Recognition of sporulation protein YqfC by a minibinder

The site on YqfC, a sporulation protein from Bacilli, poses a problem of mixed chemistry. Its strands carry aliphatic and aromatic side chains among charged ones, while nearby loops and a short helix set leucines beside acidic residues. A partner must cover the nonpolar surface and compensate any polar group that it deprives of water.

Target sequence: MSKLKQRIGSMLQQTFDLPSEVTLELPRITMVGSIHAYIENHHGLLVFQDQELRVKVYGGFVRIKGERFVLKMMIEQEILLEGTINEVTFHSDKER

Starting binder, 85 residues: SPPRGILKTIINDLPDGMKPTPDYPAVTVVPMDAEEAAELLRIVAKHIGKSLAARARGEPLSRADKEERSRDLREFVEKLRRANQ

The binder meets this site mainly through a strand and two helices. All structures and effects of sequence changes are computed, not measured. Each variant is made from, and compared with, the best design so far, called the template.

1. As I read the prediction, p.Asp13Ile with p.Leu40Ala is a large gain for binding. Binder loop residue Asp13 hardly reaches the target, whereas isoleucine lies against target Pro27, Val62 and Phe90 and forms a backbone hydrogen bond with Pro27. Ala40, in the binder's first helix, keeps target Val32 but releases Thr30. The binder shifts, and its strand gains backbone bonds to target Met31 and Gly33. Better backbone pairing plausibly explains the gain, though neither change is isolated. Both enter the template.

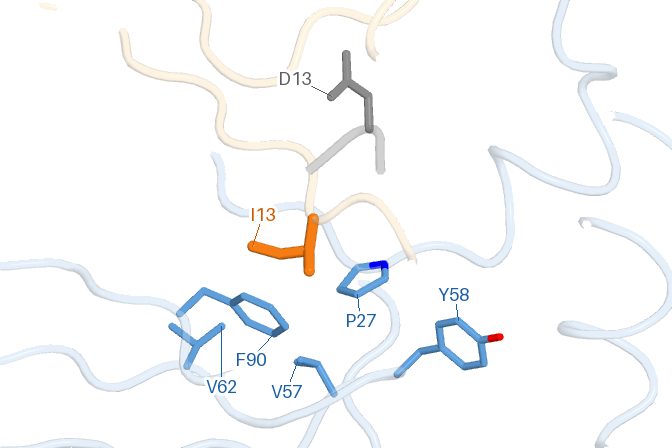
The p.Asp13Ile site, with the old binder laid onto the new pose: old side chain gray, new one orange, and target Pro27, Val62 and Phe90 blue. Here and below, any dashes link polar atoms that lie close in one sampled model; the discussion ignores those that don't recur across predictions.

2. With p.Asn12Gln and p.Tyr24Asn, the binder is expected to bind far less avidly. Binder strand residue 12 trades a hydrogen bond to target Arg28 for one to the Thr23 backbone. In the binder's loop, Tyr24 spans target Leu18, Thr23 and Leu26, while the smaller asparagine reaches only Thr23. Either change, or their combination, could be responsible. The template stands.

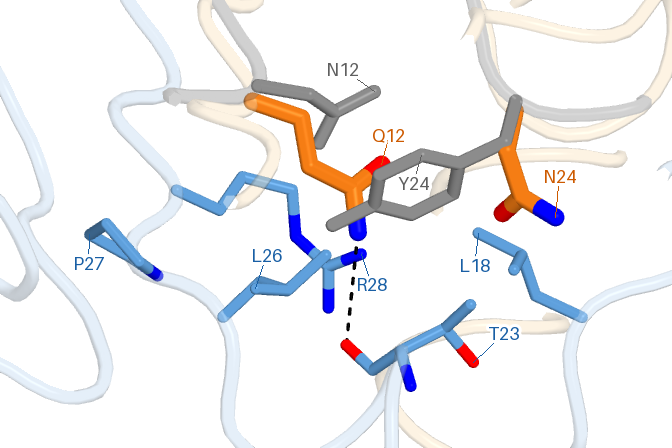
Changes p.Tyr24Asn and p.Asn12Gln near target Leu18, Thr23, Leu26 and Arg28.

3. Introduced into the binder, p.Ile6Leu and p.Tyr24Trp give a predicted affinity that is severely compromised. Binder residue 6 only grazes target Gly33 in either form. Tryptophan finds no stable contact in place of the tyrosine's, and the binder shifts, losing packing against target Leu26, Val62 and Val88. The larger ring may fit poorly here. Neither change is kept.

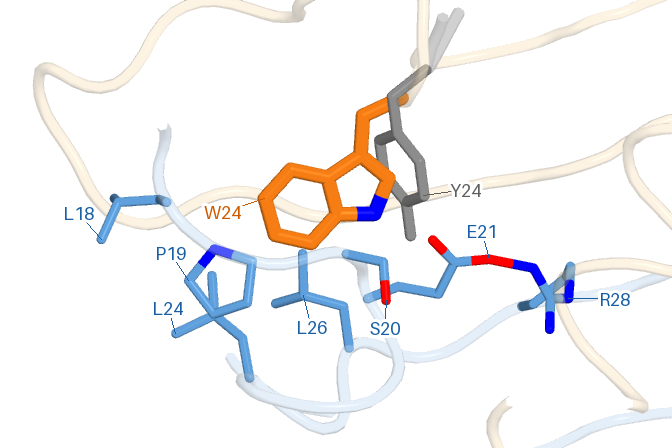
Change p.Tyr24Trp with target Leu18, Leu24 and Leu26.

4. Under p.Thr9Ile and p.Lys66Arg, computed affinity goes down. Binder residue 9 retains its backbone bond and packing with target Met31. Lys66, in the binder's second helix, rests on target Leu24 and pairs with Glu25, but arginine scarcely engages either. Lost contact with this target helix is the likelier cause, despite the conserved charge. The template stays.

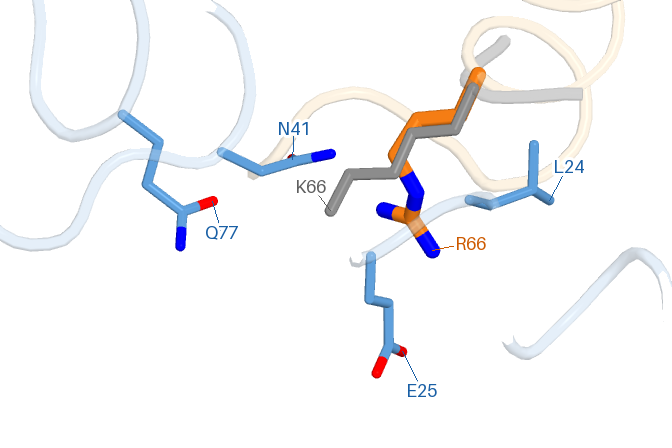
Change p.Lys66Arg beside target Leu24 and Glu25.

5. I read p.Ile13Leu with p.Arg63Glu as a large loss for predicted binding. Leucine still meets target Val62 and Phe90, but gives up both packing and the backbone bond with Pro27. Reversing the charge at binder position 63 removes a salt bridge to target Glu21 and puts a carboxylate near Glu25. The missing bond and the repulsion may both contribute, and the pair is dropped.

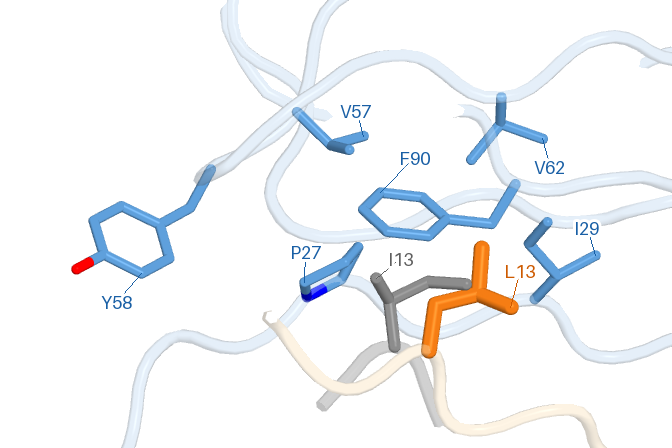
Change p.Ile13Leu among target Pro27, Val62 and Phe90.

6. With p.Lys8Leu and p.Leu14Val, the modelled binder may well bind more avidly. Valine settles against target Leu18, where binder Leu14 has no lasting contact; binder residue 8 remains peripheral. Elsewhere, binder Lys66 gains a hydrogen bond to target Asn41, and binder Arg63 leaves target Glu21 for Leu24. Added nonpolar contact may help, but the credit cannot be divided. Both changes join the template.

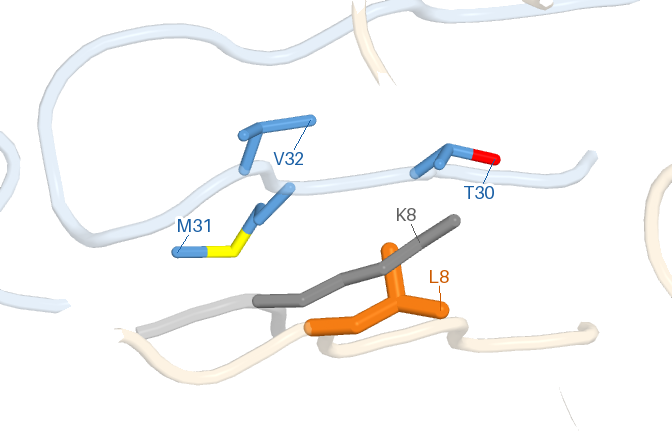
Change p.Lys8Leu alongside target Thr30, Met31 and Val32.

7. Introduced together, p.Ile13Phe and p.Lys19Glu leave predicted affinity about the same. Phenylalanine keeps the backbone bond to target Pro27 and extends to Ile29 and Val57. Binder residue 19 leaves target Thr15, however, and packing is lost at target Leu18, Met31 and Val88. Gains and losses may cancel. The template is retained.

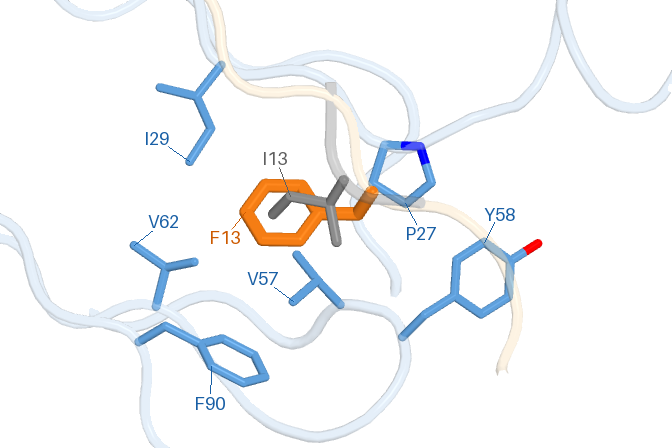
Change p.Ile13Phe among target Pro27, Ile29, Val57 and Phe90.

8. Under p.Pro15Leu and p.Pro20Gln, modelled affinity holds steady. Leucine covers target Leu26 and Tyr58 as proline does, suggesting that another nonpolar side chain can serve here. Binder position 20 has no persistent partner in either form. Neither change is adopted.

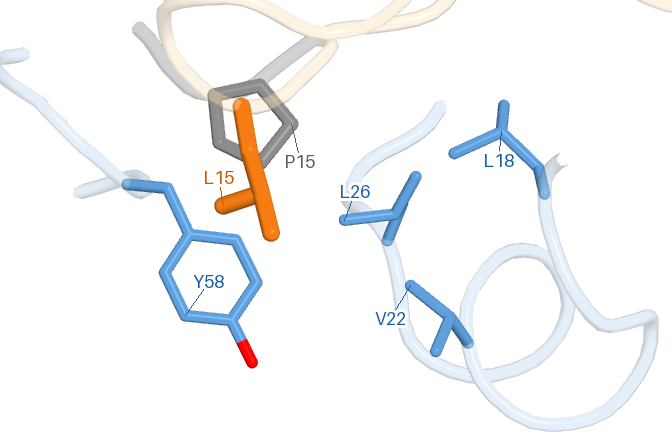
Change p.Pro15Leu near target Leu26 and Tyr58.

9. As I see it, p.Met18Gln with p.Thr21Ile is a non-event for predicted binding. Glutamine keeps methionine's contact with target Leu18 but not Pro19, and binder residue 21 loses target Asp17. These contacts between loops appear to be individually modest. The template is unchanged.

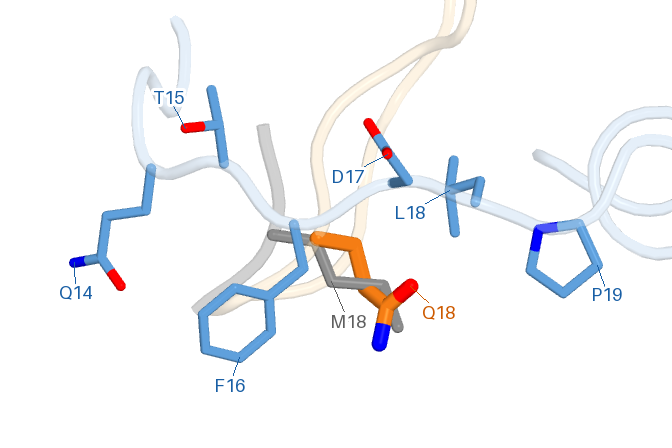
Change p.Met18Gln beside target Leu18 and Pro19.

10. With p.Thr9Ile and p.Thr21Pro, the binder is expected to bind much as before. Isoleucine loses packing against target Met31 but preserves the backbone bond, which uses no side-chain atoms. Binder residue 21 moves from target Asp17 to Thr23. The pair is not kept, though its neutrality points toward p.Lys66Arg as the liability in variant 4.

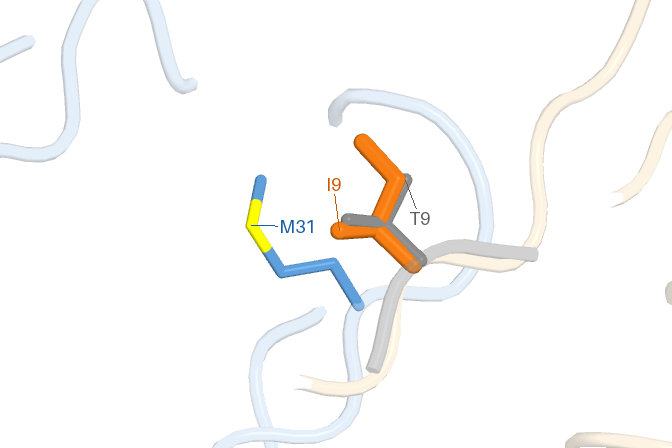
Change p.Thr9Ile next to target Met31.

11. Placed in the binder, p.Leu41Ile and p.His47Phe give a computed affinity that is conserved. Isoleucine holds target Val32 while releasing His36, and binder residue 47 merely brushes target Tyr38 with either ring. The His36 contact seems dispensable. The template stands.

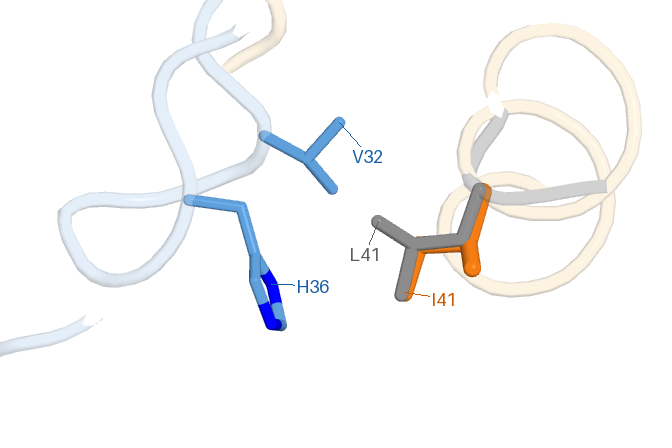
Change p.Leu41Ile with target Val32 and His36.

12. Under p.Thr21His and p.Arg55Met, predicted affinity stays level. Binder residue 21 exchanges target Asp17 for Ser20. Methionine lies against target Ile75 as arginine does, consistent with a contact that needs no charge. Neither change goes forward.

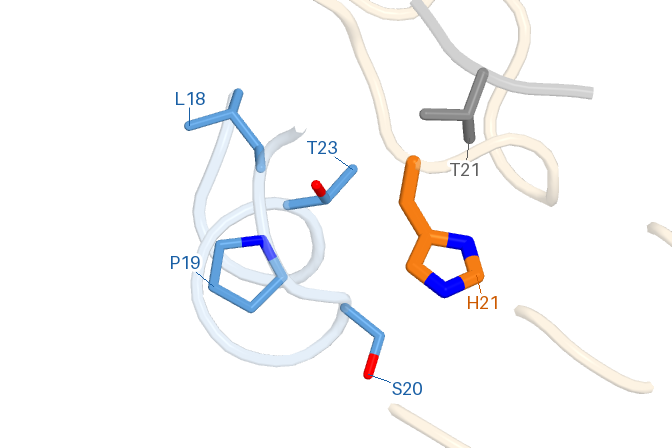
Change p.Thr21His near target Pro19, Ser20 and Thr23, with the old binder laid onto the new pose.

13. On my reading, p.Ile13Glu with p.Lys66Leu is neutral for predicted binding. Glutamate preserves the backbone bond to target Pro27 and hydrogen-bonds to the backbone of Tyr58 and Gly59, which may offset the cost of bringing a charge here. Leucine forfeits lysine's polar bonds but lies against target Leu24 and Glu25, so packing may matter more than charge at binder position 66. The template stays.

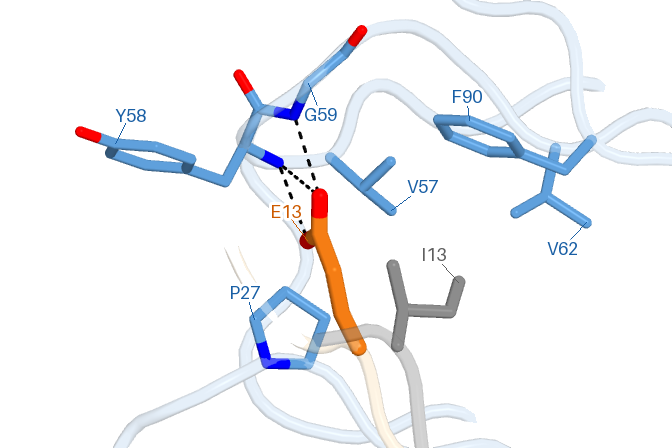
Change p.Ile13Glu among target Pro27, Tyr58 and Gly59.

14. With p.Tyr24Arg and p.Ile48Val, the modelled binder may well bind just as before. Arginine retains only target Thr23 and approaches the like charge of Arg28. Valine keeps target Tyr38 and Met73 but falls short of Leu80. The contacts do not readily explain this tolerance, which suggests that lost tyrosine packing alone does not account for variants 2 and 3. Both changes are set aside.

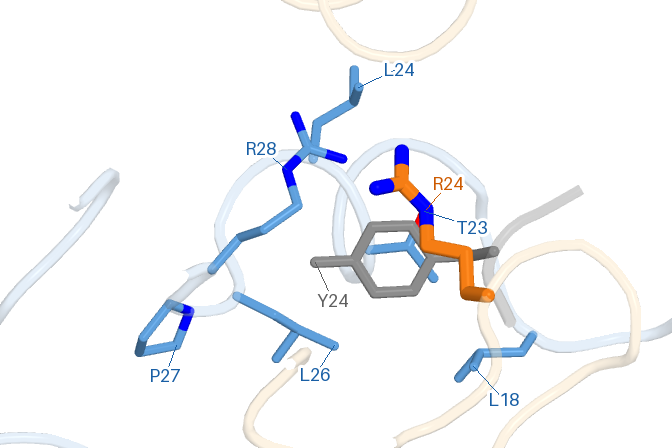
Change p.Tyr24Arg near target Leu18, Thr23, Leu26 and Arg28.

15. Introduced into the binder, p.Val14Pro and p.Arg69Phe conserve the expected affinity. Proline withdraws from target Leu18. Binder Arg69 hydrogen-bonds to target Tyr38 and forms salt bridges with Glu40 and Glu78; phenylalanine instead offers only packing, against Arg28, Tyr38 and Glu40. Surface burial may substitute for the polar network. The template is retained.

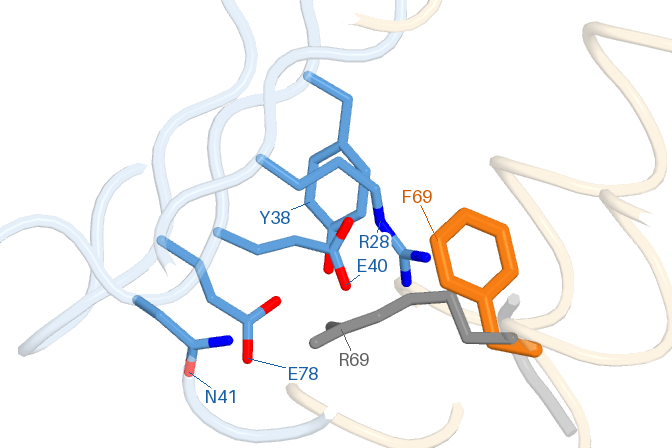
Change p.Arg69Phe with target Arg28, Tyr38, Glu40 and Glu78.

16. Under p.Pro15Trp and p.Val27Leu, computed affinity holds steady. Tryptophan contacts target Tyr58 but no longer Leu26, so its bulk apparently adds little. Position 27, in the binder's second strand, stays out of the interface. Neither change is kept.

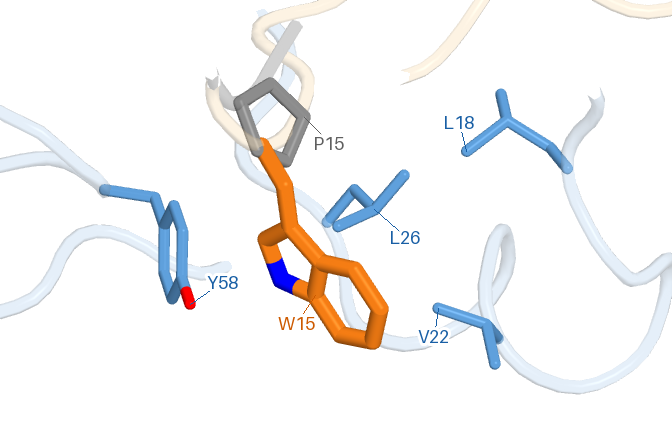
Change p.Pro15Trp beside target Leu26 and Tyr58.

17. I take p.Arg55Thr with p.Leu61Lys to make little difference to predicted binding. The short threonine nearly loses touch with target Ile75, and lysine, like leucine before it, only skirts target Glu78 and forms no salt bridge. Both binder positions seem marginal, and the template stands.

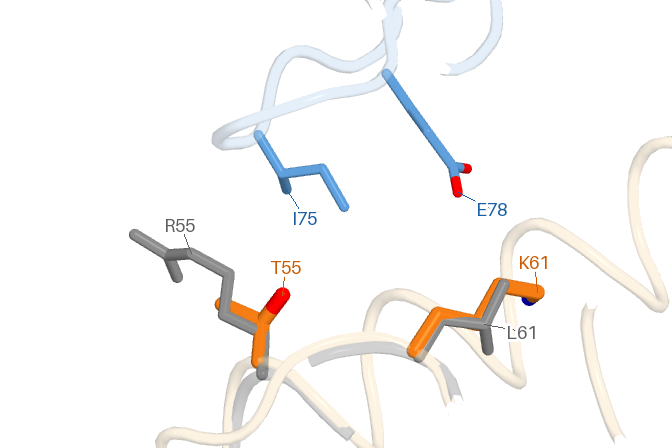
Changes p.Arg55Thr and p.Leu61Lys near target Ile75 and Glu78.

The best design is variant 6, which carries p.Lys8Leu, p.Asp13Ile, p.Leu14Val and p.Leu40Ala. It is predicted to bind far better than the starting binder, and its interface is modelled with confidence.

Final sequence: SPPRGILLTIINIVPDGMKPTPDYPAVTVVPMDAEEAAEALRIVAKHIGKSLAARARGEPLSRADKEERSRDLREFVEKLRRANQ

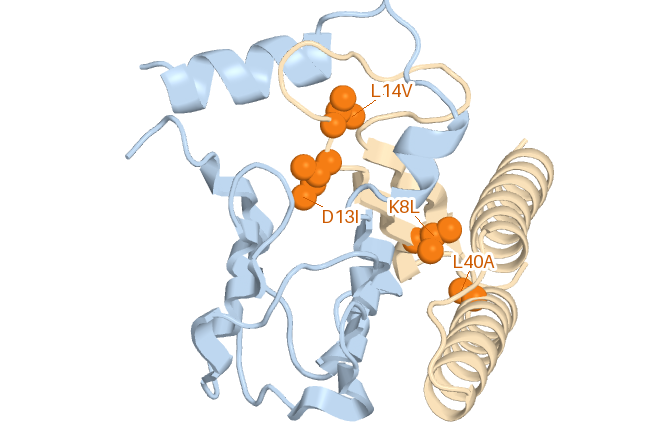
The final complex, with the target pale blue, the binder pale orange and side chains that differ from the start as orange spheres.

The predictions favor a binder whose backbone at positions 7, 9, 11 and 13 pairs with target Gly33, Met31, Ile29 and Pro27, respectively. At binder position 13, the backbone bond tracks the outcome better than hydrophobicity does: isoleucine, phenylalanine and glutamate keep it, while aspartate and leucine lack it. In the following loop, binder Val14, Pro15 and Tyr24 together supply nonpolar cover for target Leu18 and Leu26, with some latitude for replacement.

The favored first helix presents aliphatic side chains at binder positions 40, 41, 44 and 48 to the surface around target Val32, Tyr38 and Met73. The second keeps binder position 66, as lysine or leucine, against target Leu24, and position 69, as arginine or phenylalanine, against target Tyr38 and Glu40.

The predictions counsel against glutamate at binder position 63, facing the target's acidic helix, and against arginine at 66, aspartate or leucine at 13, glutamine at 12, and asparagine or tryptophan at 24. Because the changes come in pairs, each preference for a single residue remains an inference.